Q: How can a minibinder grip a surface that combines an exposed strand edge, greasy side chains and scattered acids? The target is an SMI1/KNR4 family protein.

Target sequence: MTSEPPYADRFLGEFRELEHGNPDGPSLIAAVRSEGHPYEADLVRYLRAGSVLAATGSAVYDFLSPTGEFIDGLHLLTDGEWFWHTDLAHYVERYHVPVDDRFVDHARHRGWIPPQLCDDQLMQIADTLFPGDEA

Starting binder: SRLEEMVEAIKFFLEIRTKKKVEILDAEIIKEREKENVDVFTLRVVLKIGDEVYEYLIVVVFKGGKYYVFPSRDWVKLEN

The two are predicted to dock like this:
């Protein structure tokens, strides 16, 4: 049978309202909470410490802000097993948006410190996502 | 143009990676393909960091209206 793509279901924050999200994904608006989990500060710190796997030349703005508050440059981050964009930490911190519990458990087991990924590790991940046709 | 947008993204990516100013001297799309409904490009760029010049083959993916620049193994330092 067909194998699943590598890292299937390992992309966080694929909300349907976001251009970099997934049109079939969950609603960001519906995900807003009044308060976060006790681990929220650790989770936010973990998300912000992710390695940049892919960069764009674009900025990303707060979709939920009435004034379109600037968040950061739009980049794809990773800890080697999970992937997310630079704005996810902002939605967790500001709007208490939950993330996949499997990721939370994963980050907790790493003591809330993502691994430092070297260039070779990032290149290997990129090769896995977009293998060349030269073989 | 799309090439100019890719070049700007590549410059930004390389400046993040190297933590140095990067000048793109030349760029050419040498391969274009589709994978899982996104466009995937391979570019040959010639770039300068400090006094050194490099040739780099770099993968760029177009998704959600943005060009994402991924790290690539294929780069070679060029002589002065």
């Amino acid at each position: 049978m067909t194998s699943e793509p590598p890292y299937a279901d390992r992309f966080l924050g694929e909300f349907r309202e976001l251009e970099h999200g997934n049109p079939d994904g969950p609603s960001l608006i519906a995900a807003v909470r009044s308060e976060g989990h006790p681990y929220e500060a650790d989770l936010v710190r973990y998300l912000r410490a992710g390695s940049v796997l892919a960069a764009t030349g674009s900025a990303v703005y707060d979709f939920l802000s009435p004034t379109g508050e600037f968040i950061d440059g739009l980049h794809l981050l990773t800890d080697g097993e999970w992937f997310w964009h630079t704005d996810l930490a902002h939605y967790v911190e500001r709007y208490h948006v939950p993330v996949d519990d499997r990721f939370v458990d994963h980050a907790r087991h790493r003591g809330w410190i993502p691994p430092q990924l070297c260039d070779d590790q990032l290149m290997q991940i990129a090769d896995t996502l977009f293998p060349g046709d030269e073989a | 143009s799309r090439l100019e947008e890719m070049v700007e993204a590549i410059k930004f990516f390389l400046e993040i990676r190297t933590k140095k100013k990067v000048e793109i001297l030349d760029a050419e799309i040498i391969k274009e393909r589709e994978k899982e409904n996104v466009d995937v490009f391979t570019l040959r760029v010639v770039l300068k960091i400090g006094d050194e010049v490099y040739e780099y083959l770099i993968v760029v993916v177009f998704k959600g209206g943005k060009y994402y620049v991924f790290p690539s193994r294929d780069w070679v330092k060029l002589e002065n």

A: It must satisfy backbone hydrogen bonds, cover hydrophobic groups and accommodate charge all at once. The starting binder pairs a strand with target A55, lays a helix alongside, and sets F70 and P71 against target L53 and A126. Every structure and effect here is computed, with outcomes drawn from comparing modelled interfaces rather than from measurement. Each design is judged against the reference, the best binder so far, and mutations always name binder residues.

Q: What do R17→L, K63→N, Y67→N and V69→F do? R17 and V69 hydrogen-bond to the backbone of target V52 and A55, respectively; K63 grazes target E14, and Y67 target A55 and T56.

A: The set is predicted to be strongly deleterious. The binder shifts, and L17 and N63 find no lasting partner. N67 bonds to target G57, while F69 keeps the strand pairing and presses on target A55 and T56, possibly crowding them.

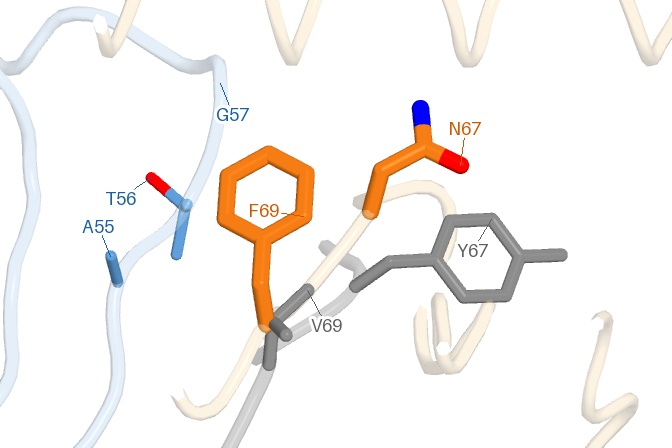
V69→F and Y67→N beside target A55, T56 and G57, with old side chains gray, new ones orange and target residues blue. The close-ups each come from a single predicted structure, whose polar contacts are dashed; a bond that most other predictions lack is treated as absent in the text.

Q: And K35→W with P71→E? K35 brushes target L129 to P131; P71 nestles among target L53, L122, M123 and A126.

A: The pair is predicted to be deleterious. W35 lies against target F130 and P131, but E71 brings negative charge near target D119, and binder R73 loses its salt bridge to target D127. An acid probably suits this greasy patch poorly.

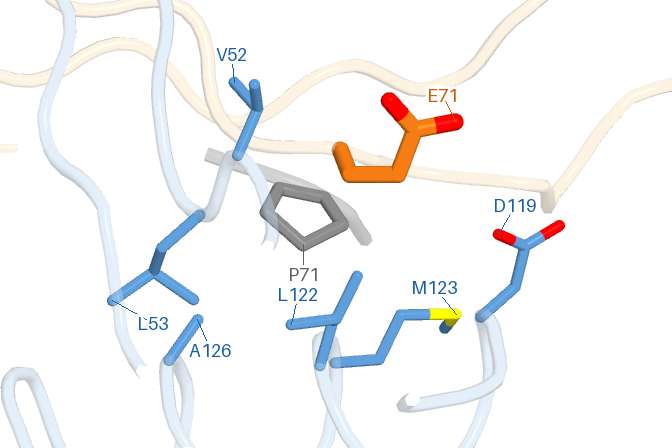
P71→E among target L53, D119, L122, M123 and A126.

Q: What about K63→E and V69→A, at the light contact with target E14 and the strand pairing with target A55?

A: This design is predicted to be beneficial and becomes the reference. A69 keeps the backbone bond, and E63 has no stable partner. Binder F12 moves from target H75 to G57, I16 gains target V52, and R33 gains target D133. A smaller residue at 69 may let the helix settle, though neither mutation is isolated.

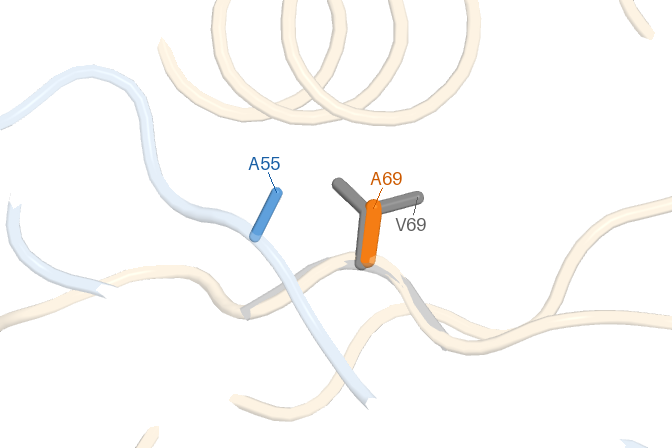
V69→A opposite target A55.

Q: Take I16→V, E36→Y and Y68→K. I16 touches target V52 and H75, E36 skims target P5, and Y68 covers target A54, T56, L76 and H85, hydrogen-bonding to the histidine.

A: The predicted effect is strongly deleterious. Y36 gains packing with target P5 and P6, but V16 loses target H75. K68 keeps the hydrogen bond yet leaves target A54 and L76, suggesting that the ring's breadth matters.

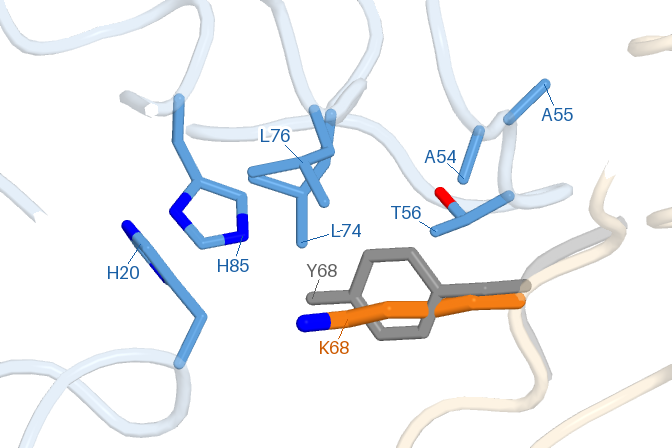
Y68→K amid target A54, T56, L76 and H85.

Q: Suppose I16→V comes with F12→Y, whose phenylalanine rests on target G57?

A: That is predicted to be deleterious. Y12 keeps the same contact, with no new bond for its hydroxyl, while V16 again misses target H75. Valine may simply be too short.

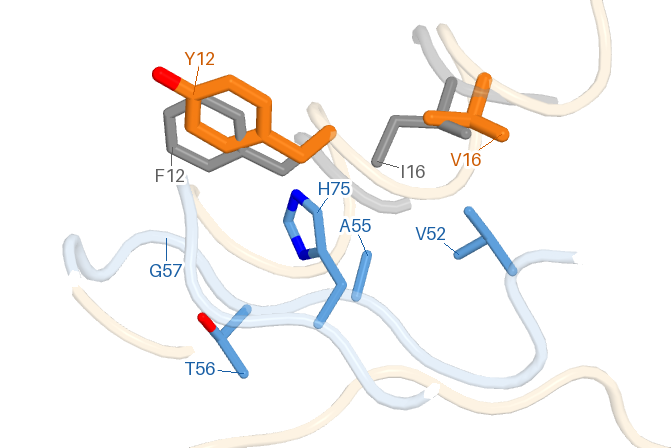
F12→Y and I16→V facing target V52, G57 and H75.

Q: How do Y67→F and P71→K fare? Y67 skirts target A55 and T56, and P71 fills the patch around target L122.

A: They are predicted to be strongly deleterious, and no reliable binding pose emerges. With no contacts to read, the cause is uncertain, but both charged replacements of P71 accompany losses, hinting that its compact, nonpolar ring is valuable.

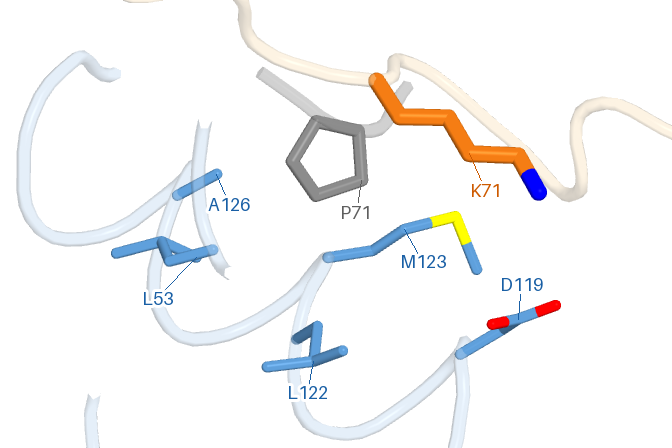
P71→K overlaid on the reference pose, near target L53, D119, L122, M123 and A126.

Q: Consider A9→S, V38→H and V59→L. A9 touches target T56, V38 only grazes target F130, and V59 has no regular partner.

A: The prediction is beneficial, and all three enter the reference. S9 keeps target T56 and hydrogen-bonds to the backbone of target G57, while H38 and L59 close around target F130. Binder E63 and Y68 also reach target M1. Both the new bond and better burial of the aromatic ring could contribute.

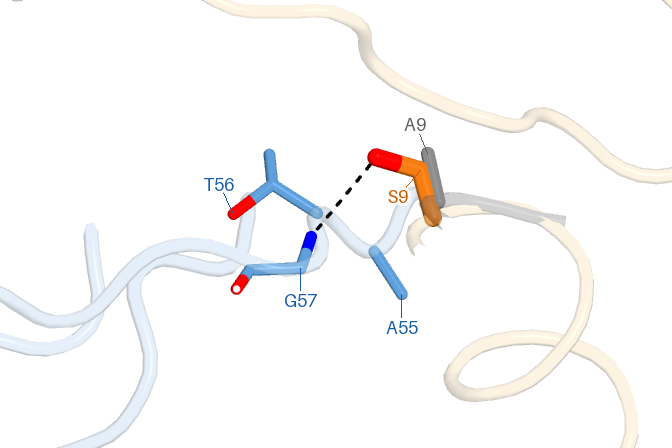
A9→S next to target A55, T56 and G57.

Q: What follows from F12→V, I16→L, H38→Y and V40→I? F12 now meets target T56 and G57, and I16 target V52 and H75; H38 leans on target F130, which V40 scarcely reaches.

A: The combination is predicted to be neutral, so the reference stays. V12 makes only light contacts and L16 retains just target H75, while Y38 and I40 both engage target F130. Gains and losses may cancel.

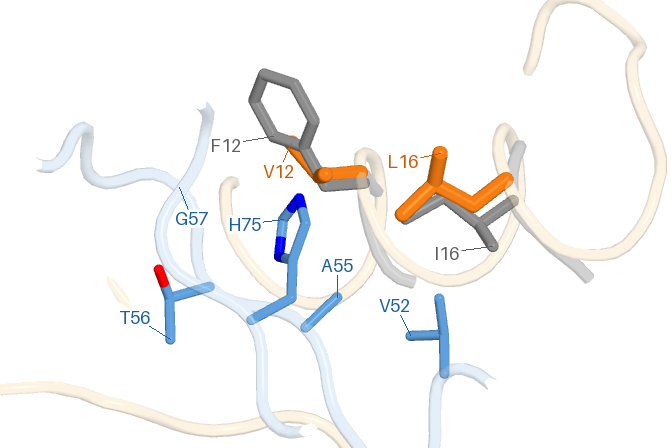
F12→V and I16→L opposite target V52, T56, G57 and H75.

Q: And R17→I, E63→Q and A69→S? In this reference R17 forms a salt bridge with target D119, E63 touches target M1 and hydrogen-bonds to T2, and A69 pairs with target A55.

A: Together they are predicted to be strongly deleterious. S69 preserves the pairing, but I17 loses the salt bridge, Q63 leaves the target's N-terminus, and binder S9 loses its bond to target G57. Shedding these polar links is a plausible cause.

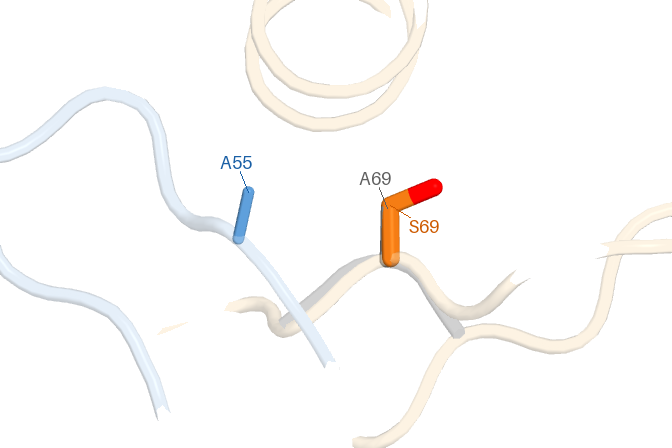
A69→S across from target A55.

Q: What of I16→F with R17→Q, changing the contacts with target V52 and H75 and the bridge to target D119?

A: This is predicted to be deleterious. F16 holds only target V52, and Q17 just brushes target D119. Glutamine is polar but uncharged, so it probably cannot stand in for arginine beside this acid.

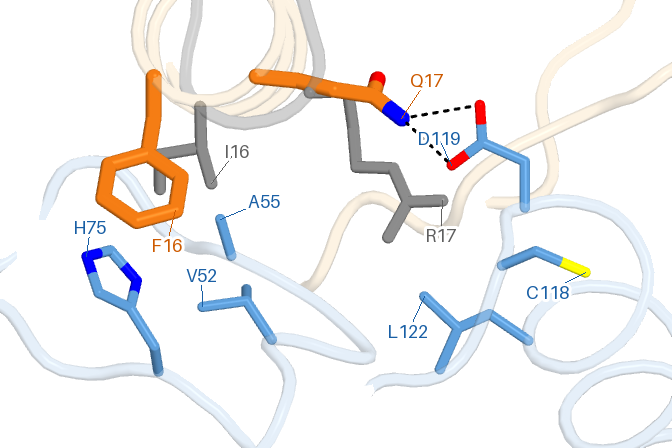
I16→F and R17→Q near target V52, H75 and D119.

Q: How about S9→N, R33→Y and A69→L? S9 bonds to target G57, R33 forms a salt bridge with target D133, and A69 pairs with target A55.

A: A strongly deleterious result is predicted. N9 and L69 keep their hydrogen bonds, and Y33 trades the bridge for packing. However, the binder shifts, and its I16 leaves target V52 and H75. Extra bulk at 9 or 69 may push the helix away.

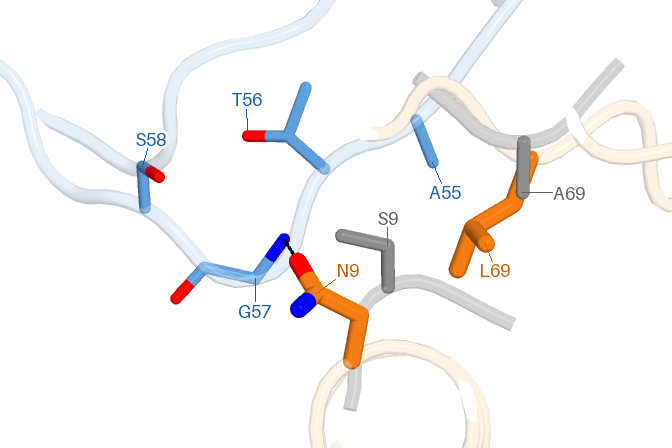
S9→N and A69→L along target A55 to S58.

Q: And S9→L with S72→M? S9 contacts target T56 and G57, while S72 is at the fringe of target M123.

A: These are predicted to be strongly deleterious. M72 remains peripheral. L9 touches target T56 but cannot make the side-chain hydrogen bond, and binder F12 and I16 lose contacts too. Leucine seems too large for this spot.

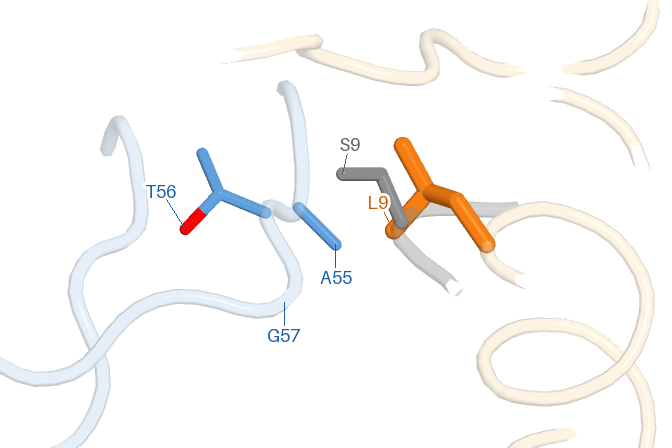
S9→L beside target A55, T56 and G57.

Q: What happens with N37→Q, E63→G, F70→W and R73→Q? N37 grazes target T2, E63 holds target M1 and T2, F70 sits among target L53, A54, L76, A126 and F130, and R73 bridges to target D127.

A: The net effect is predicted to be neutral. W70 keeps the pocket contacts and adds target L129; Q37 and G63 have no partners, and Q73 loses the bridge. The larger ring apparently fits and may offset those losses.

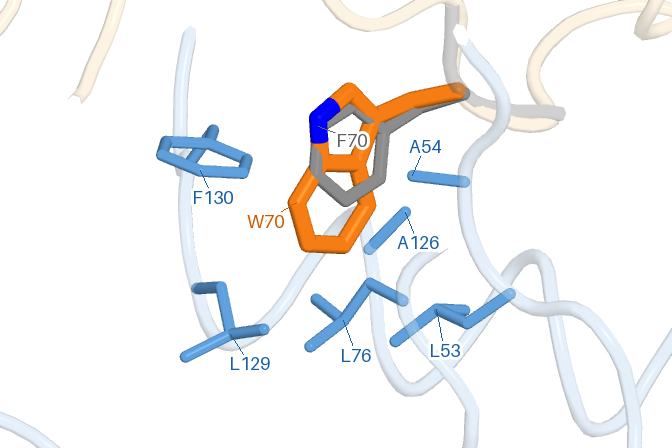
F70→W surrounded by target L53, A54, L76, A126, L129 and F130.

Q: Take F12→I, V40→E, K48→R and G64→R. F12 lies on target T56 and G57, V40 and G64 lightly touch target F130 and E19, respectively, and K48 has no consistent contact.

A: This set is predicted to be beneficial and is carried forward. R64 reaches target G21 and N22, hydrogen-bonding to the glycine's backbone. E40 meets target F130, and binder R33 bonds to the backbone of target P131. I12 touches only lightly and R48 stays free, so the added loop contacts are the likelier explanation.

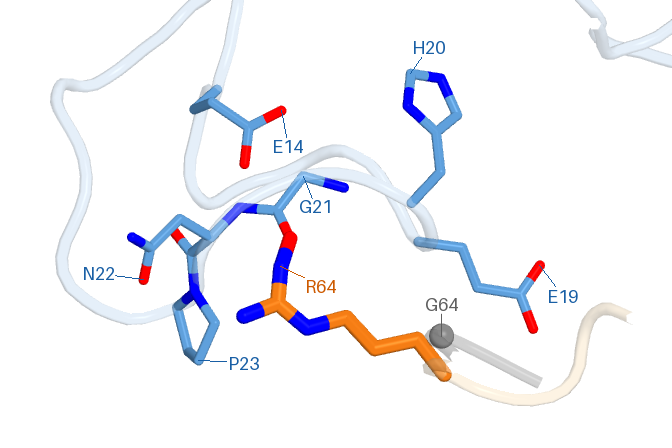
G64→R by the target loop from E19 to P23.

Q: What about F13→I and S72→A, where F13 rests on target A55 and S72 skims target M123?

A: They are predicted to be neutral. I13 touches target A54 and A55, and A72 stays marginal, with small gains and losses elsewhere. Position 13 may need only a hydrophobic side chain, aromatic or not.

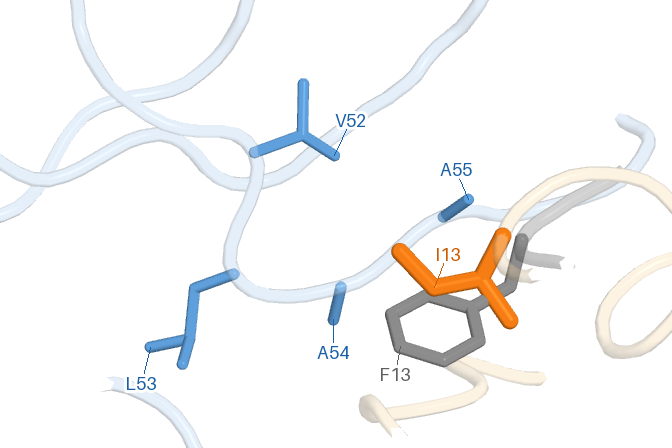
F13→I against target V52 to A55.

Q: Consider E40→R, L59→Y, E63→Q and K66→R. E40 and L59 flank target F130, E63 touches target M1, and K66 bridges to target E19 while lying along S58 and L74.

A: The design is predicted to be deleterious. R66 keeps the bridge and R40 bonds to the backbone of target F130, but Y59 disengages and Q63 leaves target M1. Binder F70 also loses target L53 and L76, so looser hydrophobic packing may be responsible.

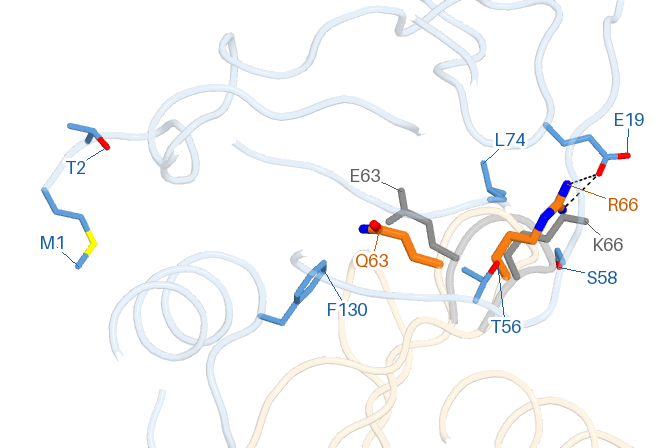
K66→R and E63→Q with target M1, E19, S58, L74 and F130.

Q: And F13→M, A69→W, F70→I and S72→D? F13 and A69 meet target A55, F70 fills the pocket by target L53, and S72 borders target M123.

A: The predicted outcome is strongly deleterious, with no dependable pose to inspect. Tryptophan might obstruct the strand pairing and isoleucine underfill the pocket, but the effects cannot be separated.

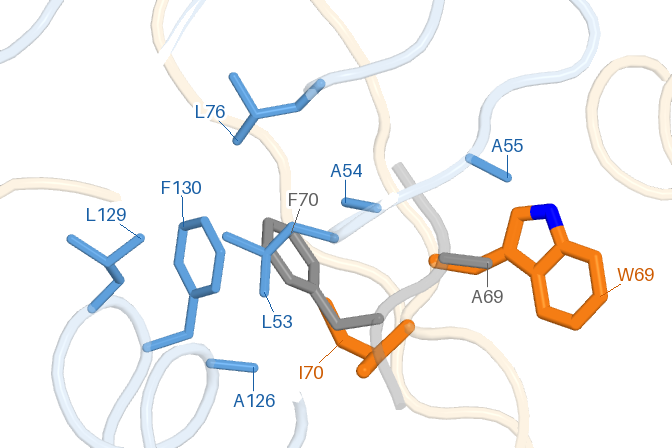
F70→I and A69→W near target L53, A55, L76 and F130.

Q: How does I16→F do alongside K66→F? I16 spans target V52 and H75, and K66 has its bridge to target E19.

A: This pair is predicted to be neutral. F16 now covers target V52, A55 and H75, while F66 spreads over target E19, H20, S58 and L74. Packing may compensate for the lost bridge. The result also points toward R17→Q as the trouble in the earlier F16 design.

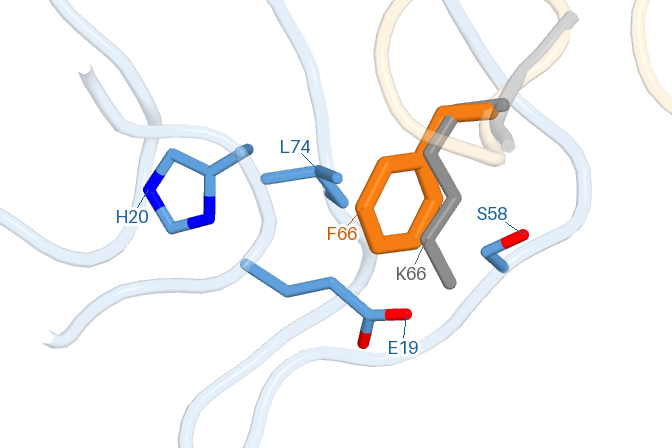
K66→F among target E19, H20, S58 and L74.

Q: What of R17→Q, L59→Y, E63→Q and R64→Y? The old residues engage target D119, F130, M1 and the G21 loop, respectively.

A: They are predicted to be deleterious. Y59 keeps target F130 and Y64 covers target H20 to P23, but the bridge to target D119, the bond to G21 and the contact with M1 vanish. Added aromatic surface evidently fails to compensate.

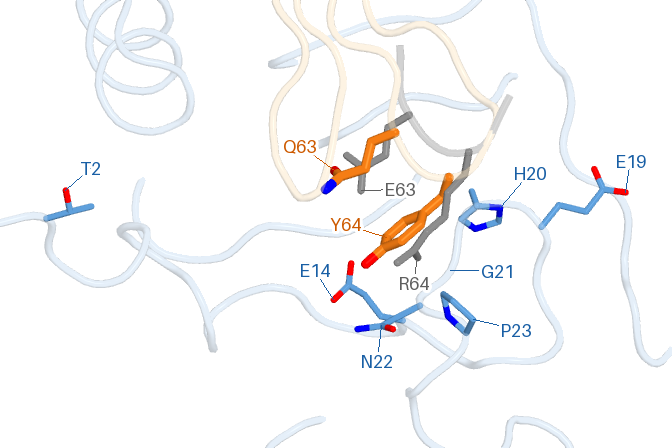
R64→Y and E63→Q near target T2, E14 and E19 to P23.

Q: Which design comes out best?

A: The one combining A9→S, F12→I, V38→H, V40→E, K48→R, V59→L, K63→E, G64→R and V69→A. Its modelled interface is confident and is predicted to be far better than the starting one.

Final binder: SRLEEMVESIKIFLEIRTKKKVEILDAEIIKEREKENHDEFTLRVVLRIGDEVYEYLILVVFERGKYYAFPSRDWVKLEN

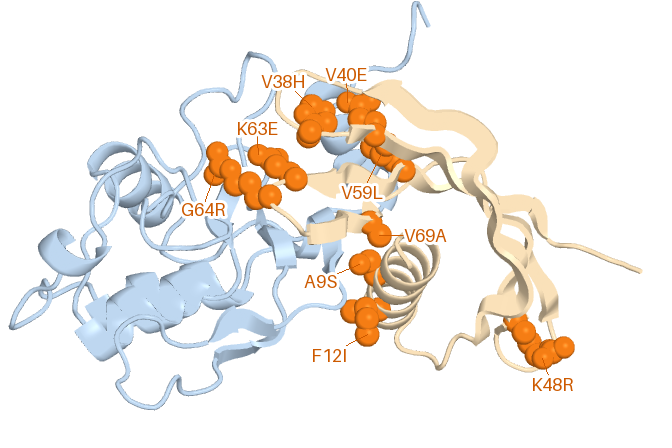
The final complex, with the target pale blue, the binder pale orange and side chains that differ from the start as orange spheres.

Q: What does this target want from a binder?

A: The predictions favor a strand paired with target A55, with alanine at binder position 69 between two aromatics: Y68 reaching target H85, and phenylalanine or tryptophan at 70 in the hydrophobic pocket. P71 continues that nonpolar surface, while binder H38, E40, L59 and V61 surround target F130.

On the helix, they favor a small hydrogen-bond donor at 9, hydrophobic residues at 13 and 16, and arginine at 17 facing target D119. Around the rim, binder R64 bonds to the target's G21 loop, and R33, K66 and R73 meet target acids, though the bridges from 66 and 73 appear replaceable when packing improves.

They disfavor bulk at 9 or 69, charge at 71, valine at 16, and losing the ring at 68 or the charge at 17. Because the mutations come in groups, each of these preferences remains an inference.